# Nanobody variants against holo-[acyl-carrier-protein] synthase

The target was holo-[acyl-carrier-protein] synthase from an unclassified member of the Elusimicrobiota, possibly a single domain of it. Enzymes of this family attach a phosphopantetheine arm to acyl carrier protein.

Target sequence: MARFSIGTDIEEVSRIKKLIRNQRFLNRIFNDAEIHYCKSKKNSAQHFAVRFAAKEAVWKALSQRFNGKSVGHKEITVQRTLSGKPHIALSPRLKKFERFISLSLSHTRTCALAVAIYIP

Starting nanobody (VHH, 117 residues): QVQLAESGGGLVQPGGSLRLSCSASGGIDRFYSVGWYRQAPGKQRELVASITLGIFPFTNYADSVKGRFTISRDNVEKRVYLEMNNLKPEDTAVYYCNAWDLIEEYWGQGTQVTVSS

Co-folded model of the target and the binder:
Amino acid sequence: MARFSIGTDIEEVSRIKKLIRNQRFLNRIFNDAEIHYCKSKKNSAQHFAVRFAAKEAVWKALSQRFNGKSVGHKEITVQRTLSGKPHIALSPRLKKFERFISLSLSHTRTCALAVAIYIP
Amino acid sequence: QVQLAESGGGLVQPGGSLRLSCSASGGIDRFYSVGWYRQAPGKQRELVASITLGIFPFTNYADSVKGRFTISRDNVEKRVYLEMNNLKPEDTAVYYCNAWDLIEEYWGQGTQVTVSS
């Protein structure tokens, strides 16, 4: 019987601030739209950190459904609804799982946290 | 220059066990994740297992090895292991350690695992 799956991730903003100075990290983890959006923000490192944590949390929640098949960080994108609530967009090959994912994000000045729940 | 070293490969009968070990010059702890890949003759390299090296490791396995193989980290010896149990002829391949620090990937030279009667 399939039950829900949970993925969580917490990230230090200072660690992400150092990593985003490296273009190879940025291009490996984030798509161009995410990079443009996050760099436009006053607290850019925090916005990157939240998205990295979200990608990790969602990947962990979904990995039990893929049995370890490769999933790229760019295949998991955090978007916002018109209400401003976070929403997950998945790549076309993962689209069928998208409606089953609920995401909650939280942060302080120094840490970002994401929790993802997969409920089929 | 980071160098990964694999050990523990060899010849074993079906149903047998092997333990592969991976270490890195300068220590394995600098990496975000370590994984084991394998490549059989004439086939594409495939992921076998991976582990993230945070304080709460997350492990991931290919369907073909789930329940038989275990990836783990030894914090004292600074190594990542692949315990391979109930080995089958289809597990025969060169096994490669892969490490990723969120920027660069590194590969070992590989260790041969042969499962035959």

The site comprised target residues R15, L19, R24, F25, R28, I29, F52, E56, W59, K60, S63, Q64 and H73 in helices, and N22 and N67 through S70 in loops. It mixed hydrophobic side chains with charged ones, mostly basic. Numbering runs sequentially along each chain and follows no antibody scheme.

All structures and changes in binding described here were computed, and none was measured. Each variant was built from and compared with the reference, the best design up to that point.

## 1. W100->D

W100->D, in CDR3, scored above the starting design. The tryptophan had rested against target R28, I29 and H73. Aspartate gave up that surface and formed a salt bridge with R28, while binder E105 lost its own bridge to that arginine and the backbone of binder L102 gained a hydrogen bond to it. A short acidic side chain apparently suited R28 better than a large ring did. This variant became the reference.

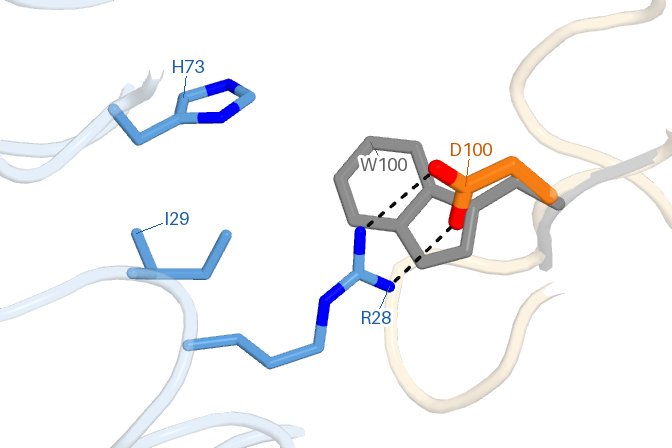
W100->D with target R28, I29 and H73, showing the old side chain in gray, the new one in orange and target residues in blue. Only one of the repeated predictions is pictured each time, with dashes for its possible hydrogen bonds; some don't hold up in repeat predictions, and the text doesn't count them.

## 2. F58->Y/D100->W/I103->S

Predicted affinity fell sharply with F58->Y/D100->W/I103->S. In the reference, F58 in CDR2 lay against target W59, K60 and S63, D100 paired with target R28, and I103 in CDR3 touched target N22 and R24. The variant added a hydroxyl at the first position, removed the charge at the second and made the third small and polar. It could not be placed reliably on the target, and no single mutation could be blamed.

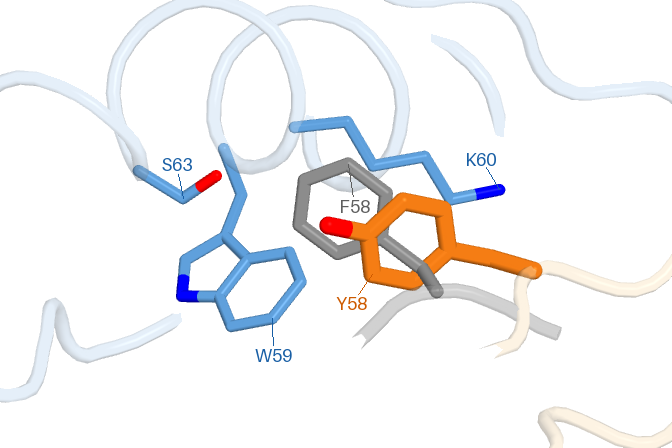
F58->Y with target W59, K60 and S63.

## 3. L102->I

Predicted binding was much weaker with L102->I in CDR3. Leucine had nestled against target F25 and F52, with its backbone hydrogen-bonded to target R28. The model found no dependable binding geometry for the isoleucine variant. The two residues have the same size and similar hydrophobicity, which suggested that shape mattered: isoleucine branches closer to the backbone and may have fitted poorly between the aromatic rings.

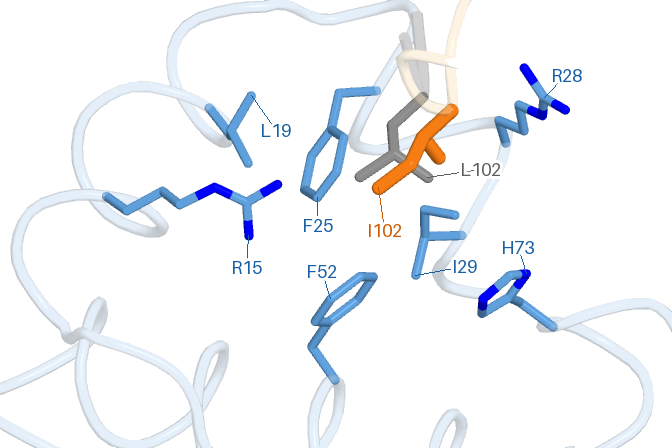
L102->I with target R15, L19, F25, R28, I29, F52 and H73.

## 4. E104->D

E104->D, in CDR3, scored about level with the reference. The shorter acid kept the salt bridge to target R24 but no longer lay along that residue, and the backbone hydrogen bond from binder L102 to target R28 disappeared. Either acid seemed able to serve R24, and the lost contacts carried no evident cost. E104 was retained.

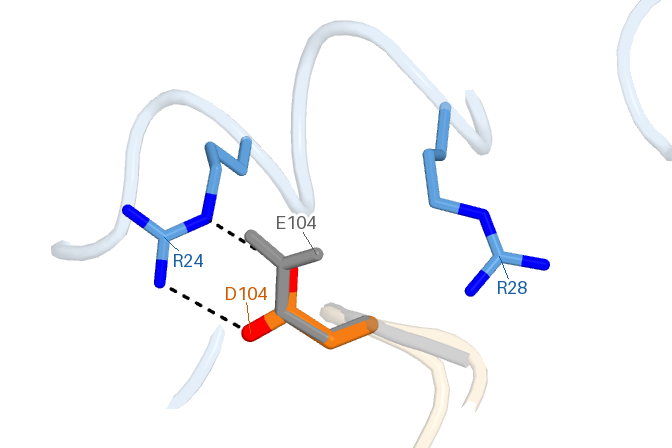
E104->D with target R24 and R28.

## 5. Y32->H

With Y32->H in CDR1, predicted affinity rose. Tyrosine had both hydrogen-bonded to target E56 and pressed against it, whereas histidine kept only the hydrogen bond. A smaller, more polar ring may have sat more comfortably beside the carboxylate, although no new contact accounted for the gain. H32 was carried forward.

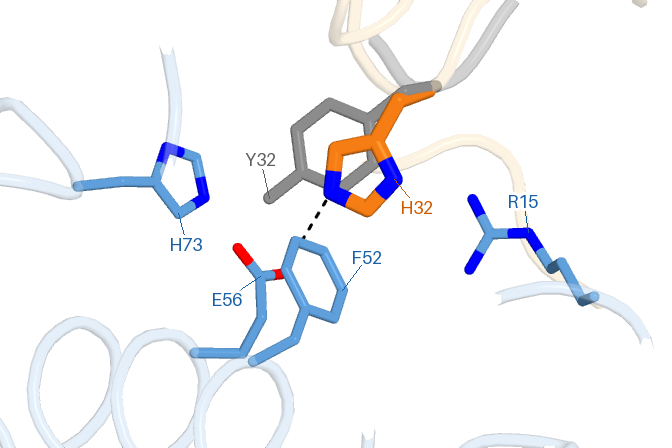
Y32->H with target R15, F52, E56 and H73.

## 6. T52->R

T52->R, in CDR2, was expected to enhance affinity. Threonine had made no consistent contact with the target. Arginine reached far enough to form a salt bridge with target E56 and lie against target W59, which binder F58 ceased to touch. Binder N60, Y61 and K66 also gained hydrogen bonds to the target loop, at K69, G68 and N67 respectively. A long cationic side chain plausibly suited a spot where an acid neighbored an aromatic ring. R52 joined the reference.

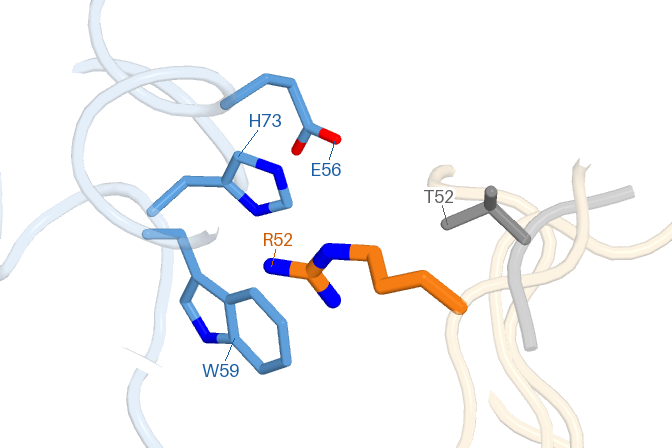
T52->R with target E56, W59 and H73.

## 7. R30->S

R30->S, in CDR1, left predicted affinity essentially unchanged. Neither residue engaged the target in a lasting way, which probably explained why removing a long, charged side chain mattered so little. The reference kept R30.

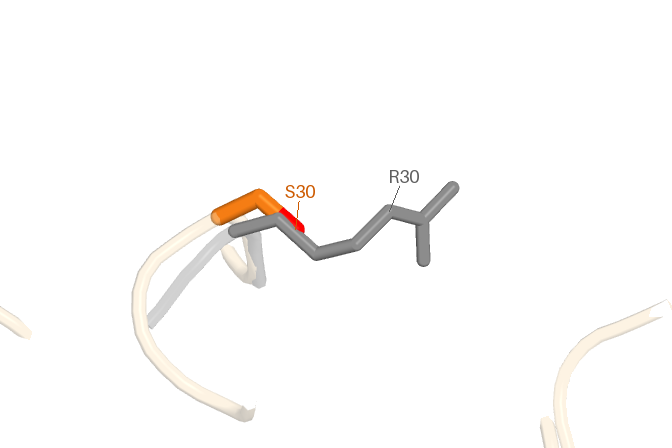
R30->S, with no target residue near enough to be drawn.

## 8. F58->S

For F58->S, predicted binding was about as strong as before. In this reference the phenylalanine leaned only on target K60, and serine merely grazed target W59, K60 and S63. The ring therefore seemed to contribute little in this setting, despite sitting at the interface. The mutation was not adopted.

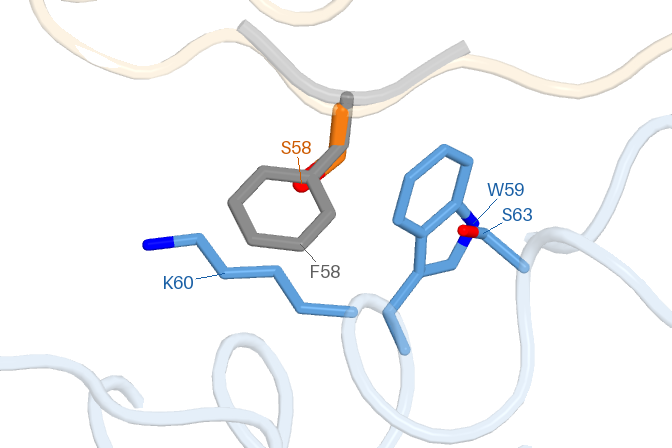
F58->S with target W59, K60 and S63.

## 9. R52->N/L102->Y/I103->V

R52->N/L102->Y/I103->V scored far below the reference. Asparagine still touched target W59 but could not replace the salt bridge to target E56. Binder H32 also lost its hydrogen bond to E56, and binder N60 its contact with W59. Tyrosine kept the leucine's contacts and extended to target I29 and H73, while valine met target N22 and R24 as isoleucine had. The loss of both bonds to E56 was a plausible cause, but crowding by the tyrosine could not be excluded.

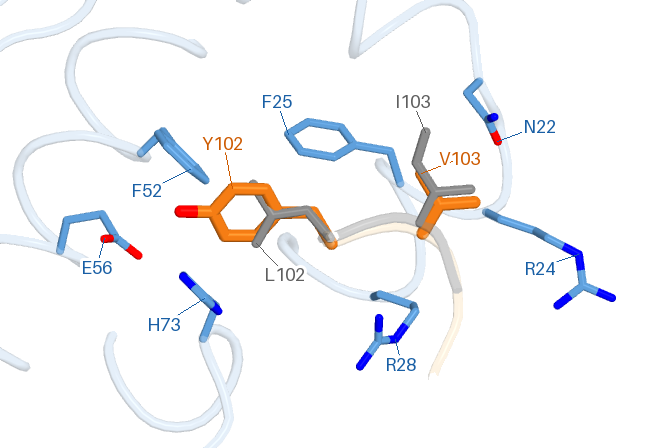
L102->Y and I103->V with target N22, R24, F25, R28, F52, E56 and H73.

## 10. D29->G/S50->G/F56->I

Predicted binding was stronger with D29->G/S50->G/F56->I, one mutation in CDR1 and two in CDR2. None of these positions held a persistent target contact before or after, but the interface shifted around them. Binder L47, in the framework, gained a backbone-to-backbone hydrogen bond with target G68, and binder F58 regained target W59 and S63. Binder N60 and Y61 lost their hydrogen bonds to the backbone of the target loop.

The effect was presumably indirect, perhaps because glycine let the nanobody settle differently. The individual contributions could not be separated, and all three mutations entered the reference.

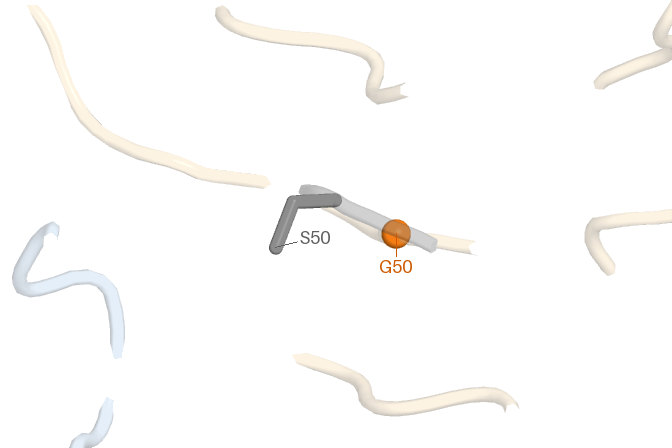
S50->G, with no target residue near enough to be drawn.

## 11. R52->S

R52->S was expected to reduce affinity. Serine lost both the salt bridge to target E56 and the contact with target W59. Binder H32 picked up a hydrogen bond to target R15 and a contact with target F52, and binder I56 reached target T8, but these evidently did not compensate. Together with variant 6, this supported a direct contribution from the arginine, which was kept.

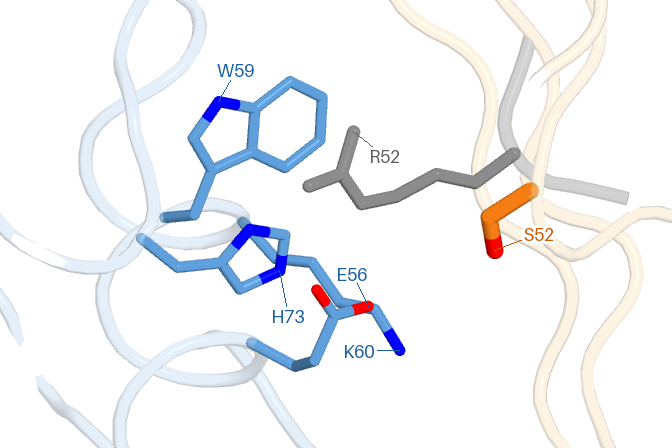
R52->S with target E56, W59, K60 and H73.

## 12. F58->H/L102->R/I103->P

F58->H/L102->R/I103->P caused a large fall in predicted affinity. No trustworthy complex emerged to compare with the reference, where the three positions met target W59/K60/S63, F25/F52 and N22/R24 respectively. Arginine would have brought positive charge to an aromatic patch near target R15 and R28, and proline would have constrained CDR3. Either could have been disruptive, and the histidine's share was unknown.

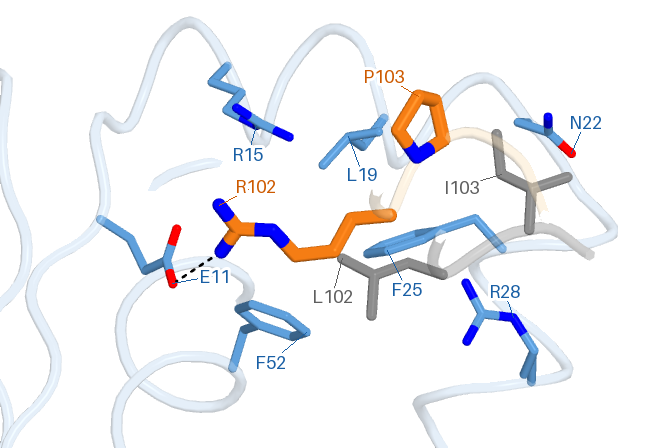
L102->R and I103->P with target E11, R15, L19, N22, F25, R28 and F52.

## 13. D100->R

D100->R scored well below the reference, by a wide margin. The salt bridge with target R28 gave way to two positive charges close together, and binder L102 lost its backbone hydrogen bond to R28. The new arginine did form a hydrogen bond to target S70, but that apparently offered little against the exchange of attraction for repulsion.

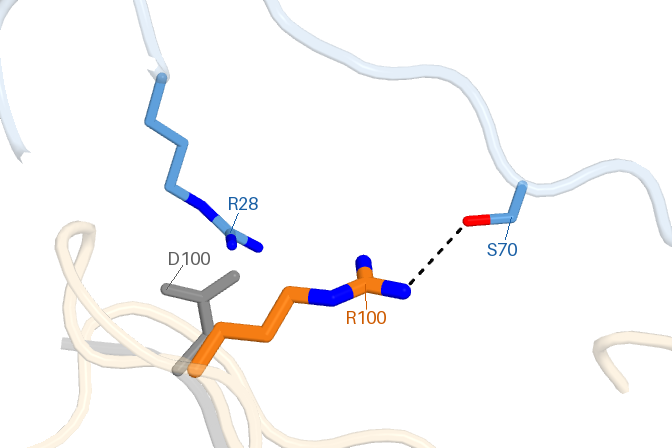
D100->R with target R28 and S70.

## 14. L102->F

With L102->F, predicted binding was far weaker. Phenylalanine still touched target F25 and F52, but the backbone hydrogen bond to target R28 was gone. That loss alone was an unconvincing explanation, since variant 4 had shed the same bond without penalty. More likely the larger, rigid ring fitted the patch less well than leucine, in line with the sensitivity to shape suggested by isoleucine.

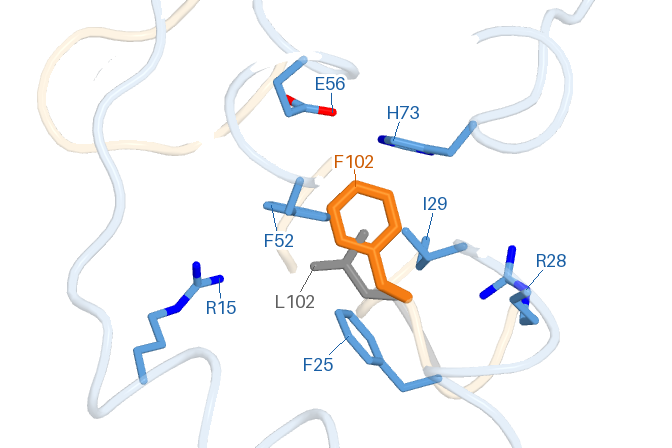
L102->F with target R15, F25, R28, I29, F52, E56 and H73.

## 15. R52->T/D100->W/E104->D

R52->T/D100->W/E104->D was expected to reduce affinity greatly. Threonine left target E56 and W59 untouched, and tryptophan traded the salt bridge with target R28 for surface contact with R28, I29 and H73. D104 kept the bridge to target R24, while binder L102 lost its backbone bond to R28. Because E104->D had been neutral on an earlier reference, the two reversions to starting residues were the likelier causes.

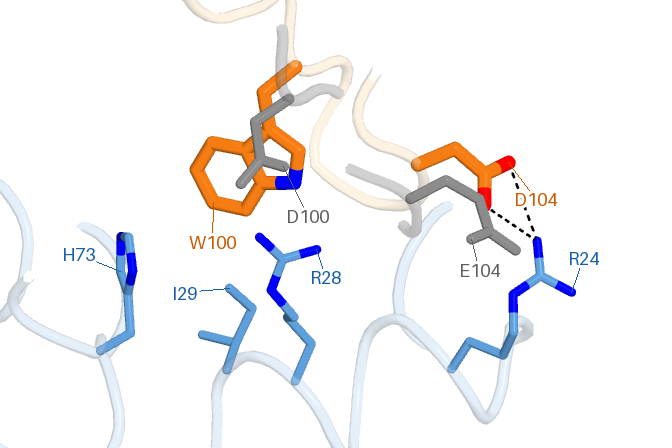
D100->W and E104->D with target R24, R28, I29 and H73.

## 16. D100->W

Predicted affinity fell with D100->W alone. As in the starting design, the ring covered target R28, I29 and H73 and binder E105 took over the salt bridge to R28, while binder L102 lost its backbone bond to it. An acid at binder position 100 again appeared to be the better partner for R28. The drop was smaller than in variant 15, consistent with an added cost there from losing binder R52.

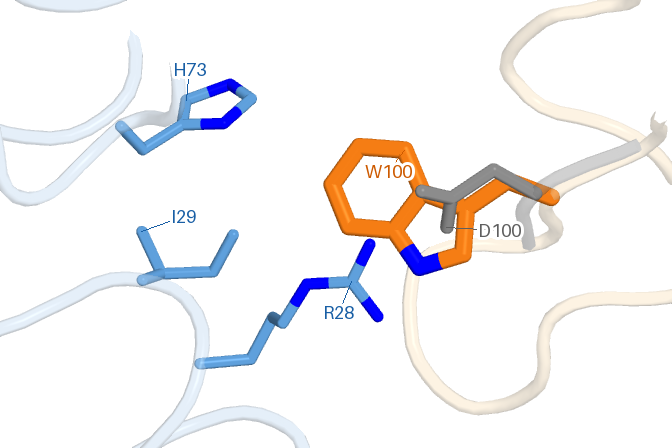
D100->W with target R28, I29 and H73.

## 17. R52->K/F58->L/I103->V

R52->K/F58->L/I103->V scored much lower than the reference. Lysine preserved the salt bridge to target E56 and the contact with target W59. Leucine kept only target K60 of the phenylalanine's three partners. Valine still touched target N22, but met target R24 through a backbone hydrogen bond instead of close packing. Binder Y37 and the backbone of binder T59 gained hydrogen bonds to target S70 and Q64 respectively. These modest changes did not explain so large a drop, though they showed that keeping the bridge to E56 was not sufficient.

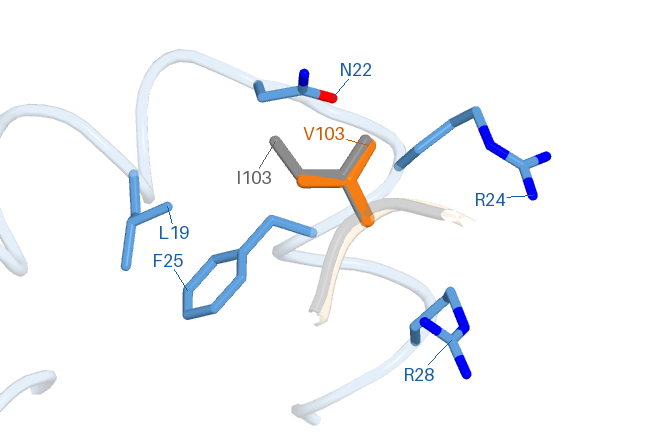
I103->V with target L19, N22, R24, F25 and R28.

## 18. L102->P

L102->P made predicted binding much weaker. The variant's position on the target was too uncertain to assign contacts. Proline lacks both the leucine's reach toward target F25 and F52 and a backbone NH, and it restricts loop geometry, so it probably disturbed the fit of CDR3. The reference was unchanged.

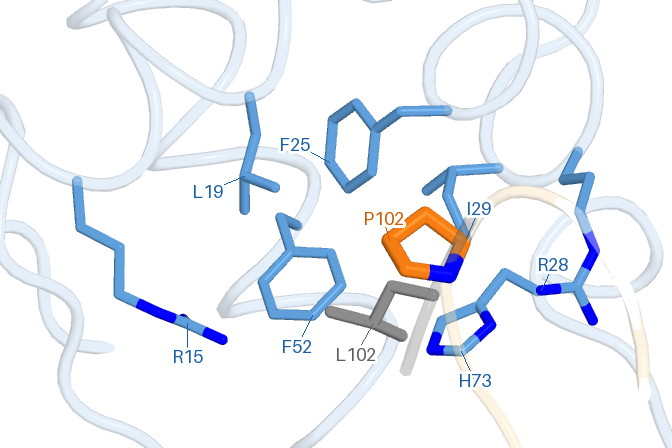
L102->P, laid onto the reference's pose, with target R15, L19, F25, R28, I29, F52 and H73.

## The final design

The best design overall was variant 10, which carried D29->G/Y32->H/S50->G/T52->R/F56->I/W100->D. Its predicted binding was far stronger than that of the starting nanobody, and its interface was modelled with confidence.

Final sequence: QVQLAESGGGLVQPGGSLRLSCSASGGIGRFHSVGWYRQAPGKQRELVAGIRLGIIPFTNYADSVKGRFTISRDNVEKRVYLEMNNLKPEDTAVYYCNADDLIEEYWGQGTQVTVSS

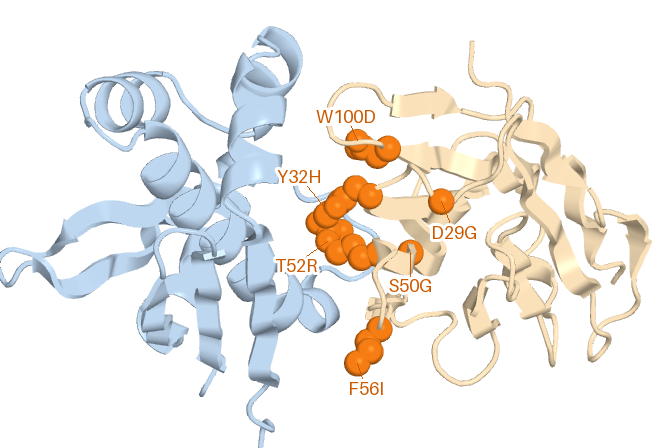
The whole final complex, with the target in pale blue, the nanobody in pale orange and the side chains that differ from the start as orange spheres.

## What the predictions favored

The predictions favored complementary charges around a closely fitted hydrophobic contact. In CDR3, that meant aspartate at 100 for target R28, leucine at 102 for target F25 and F52, and an acid of either length at 104 for target R24. Target E56 was best served by histidine at binder position 32 and arginine at 52, with the arginine also lying against target W59.

Binder I103 met target N22 and R24. Every variant that replaced it scored far lower, but it was never changed alone. Framework residues L47 and D63 made hydrogen bonds involving backbone atoms with target G68 and N67, and binder N60 touched target W59. Binder positions 30 and 58 each tolerated serine, while G29, G50 and I56 were supported only as a group.

The predictions argued against a positive charge or a tryptophan at binder position 100, a short neutral residue at 52, and every tested replacement of L102, even isoleucine.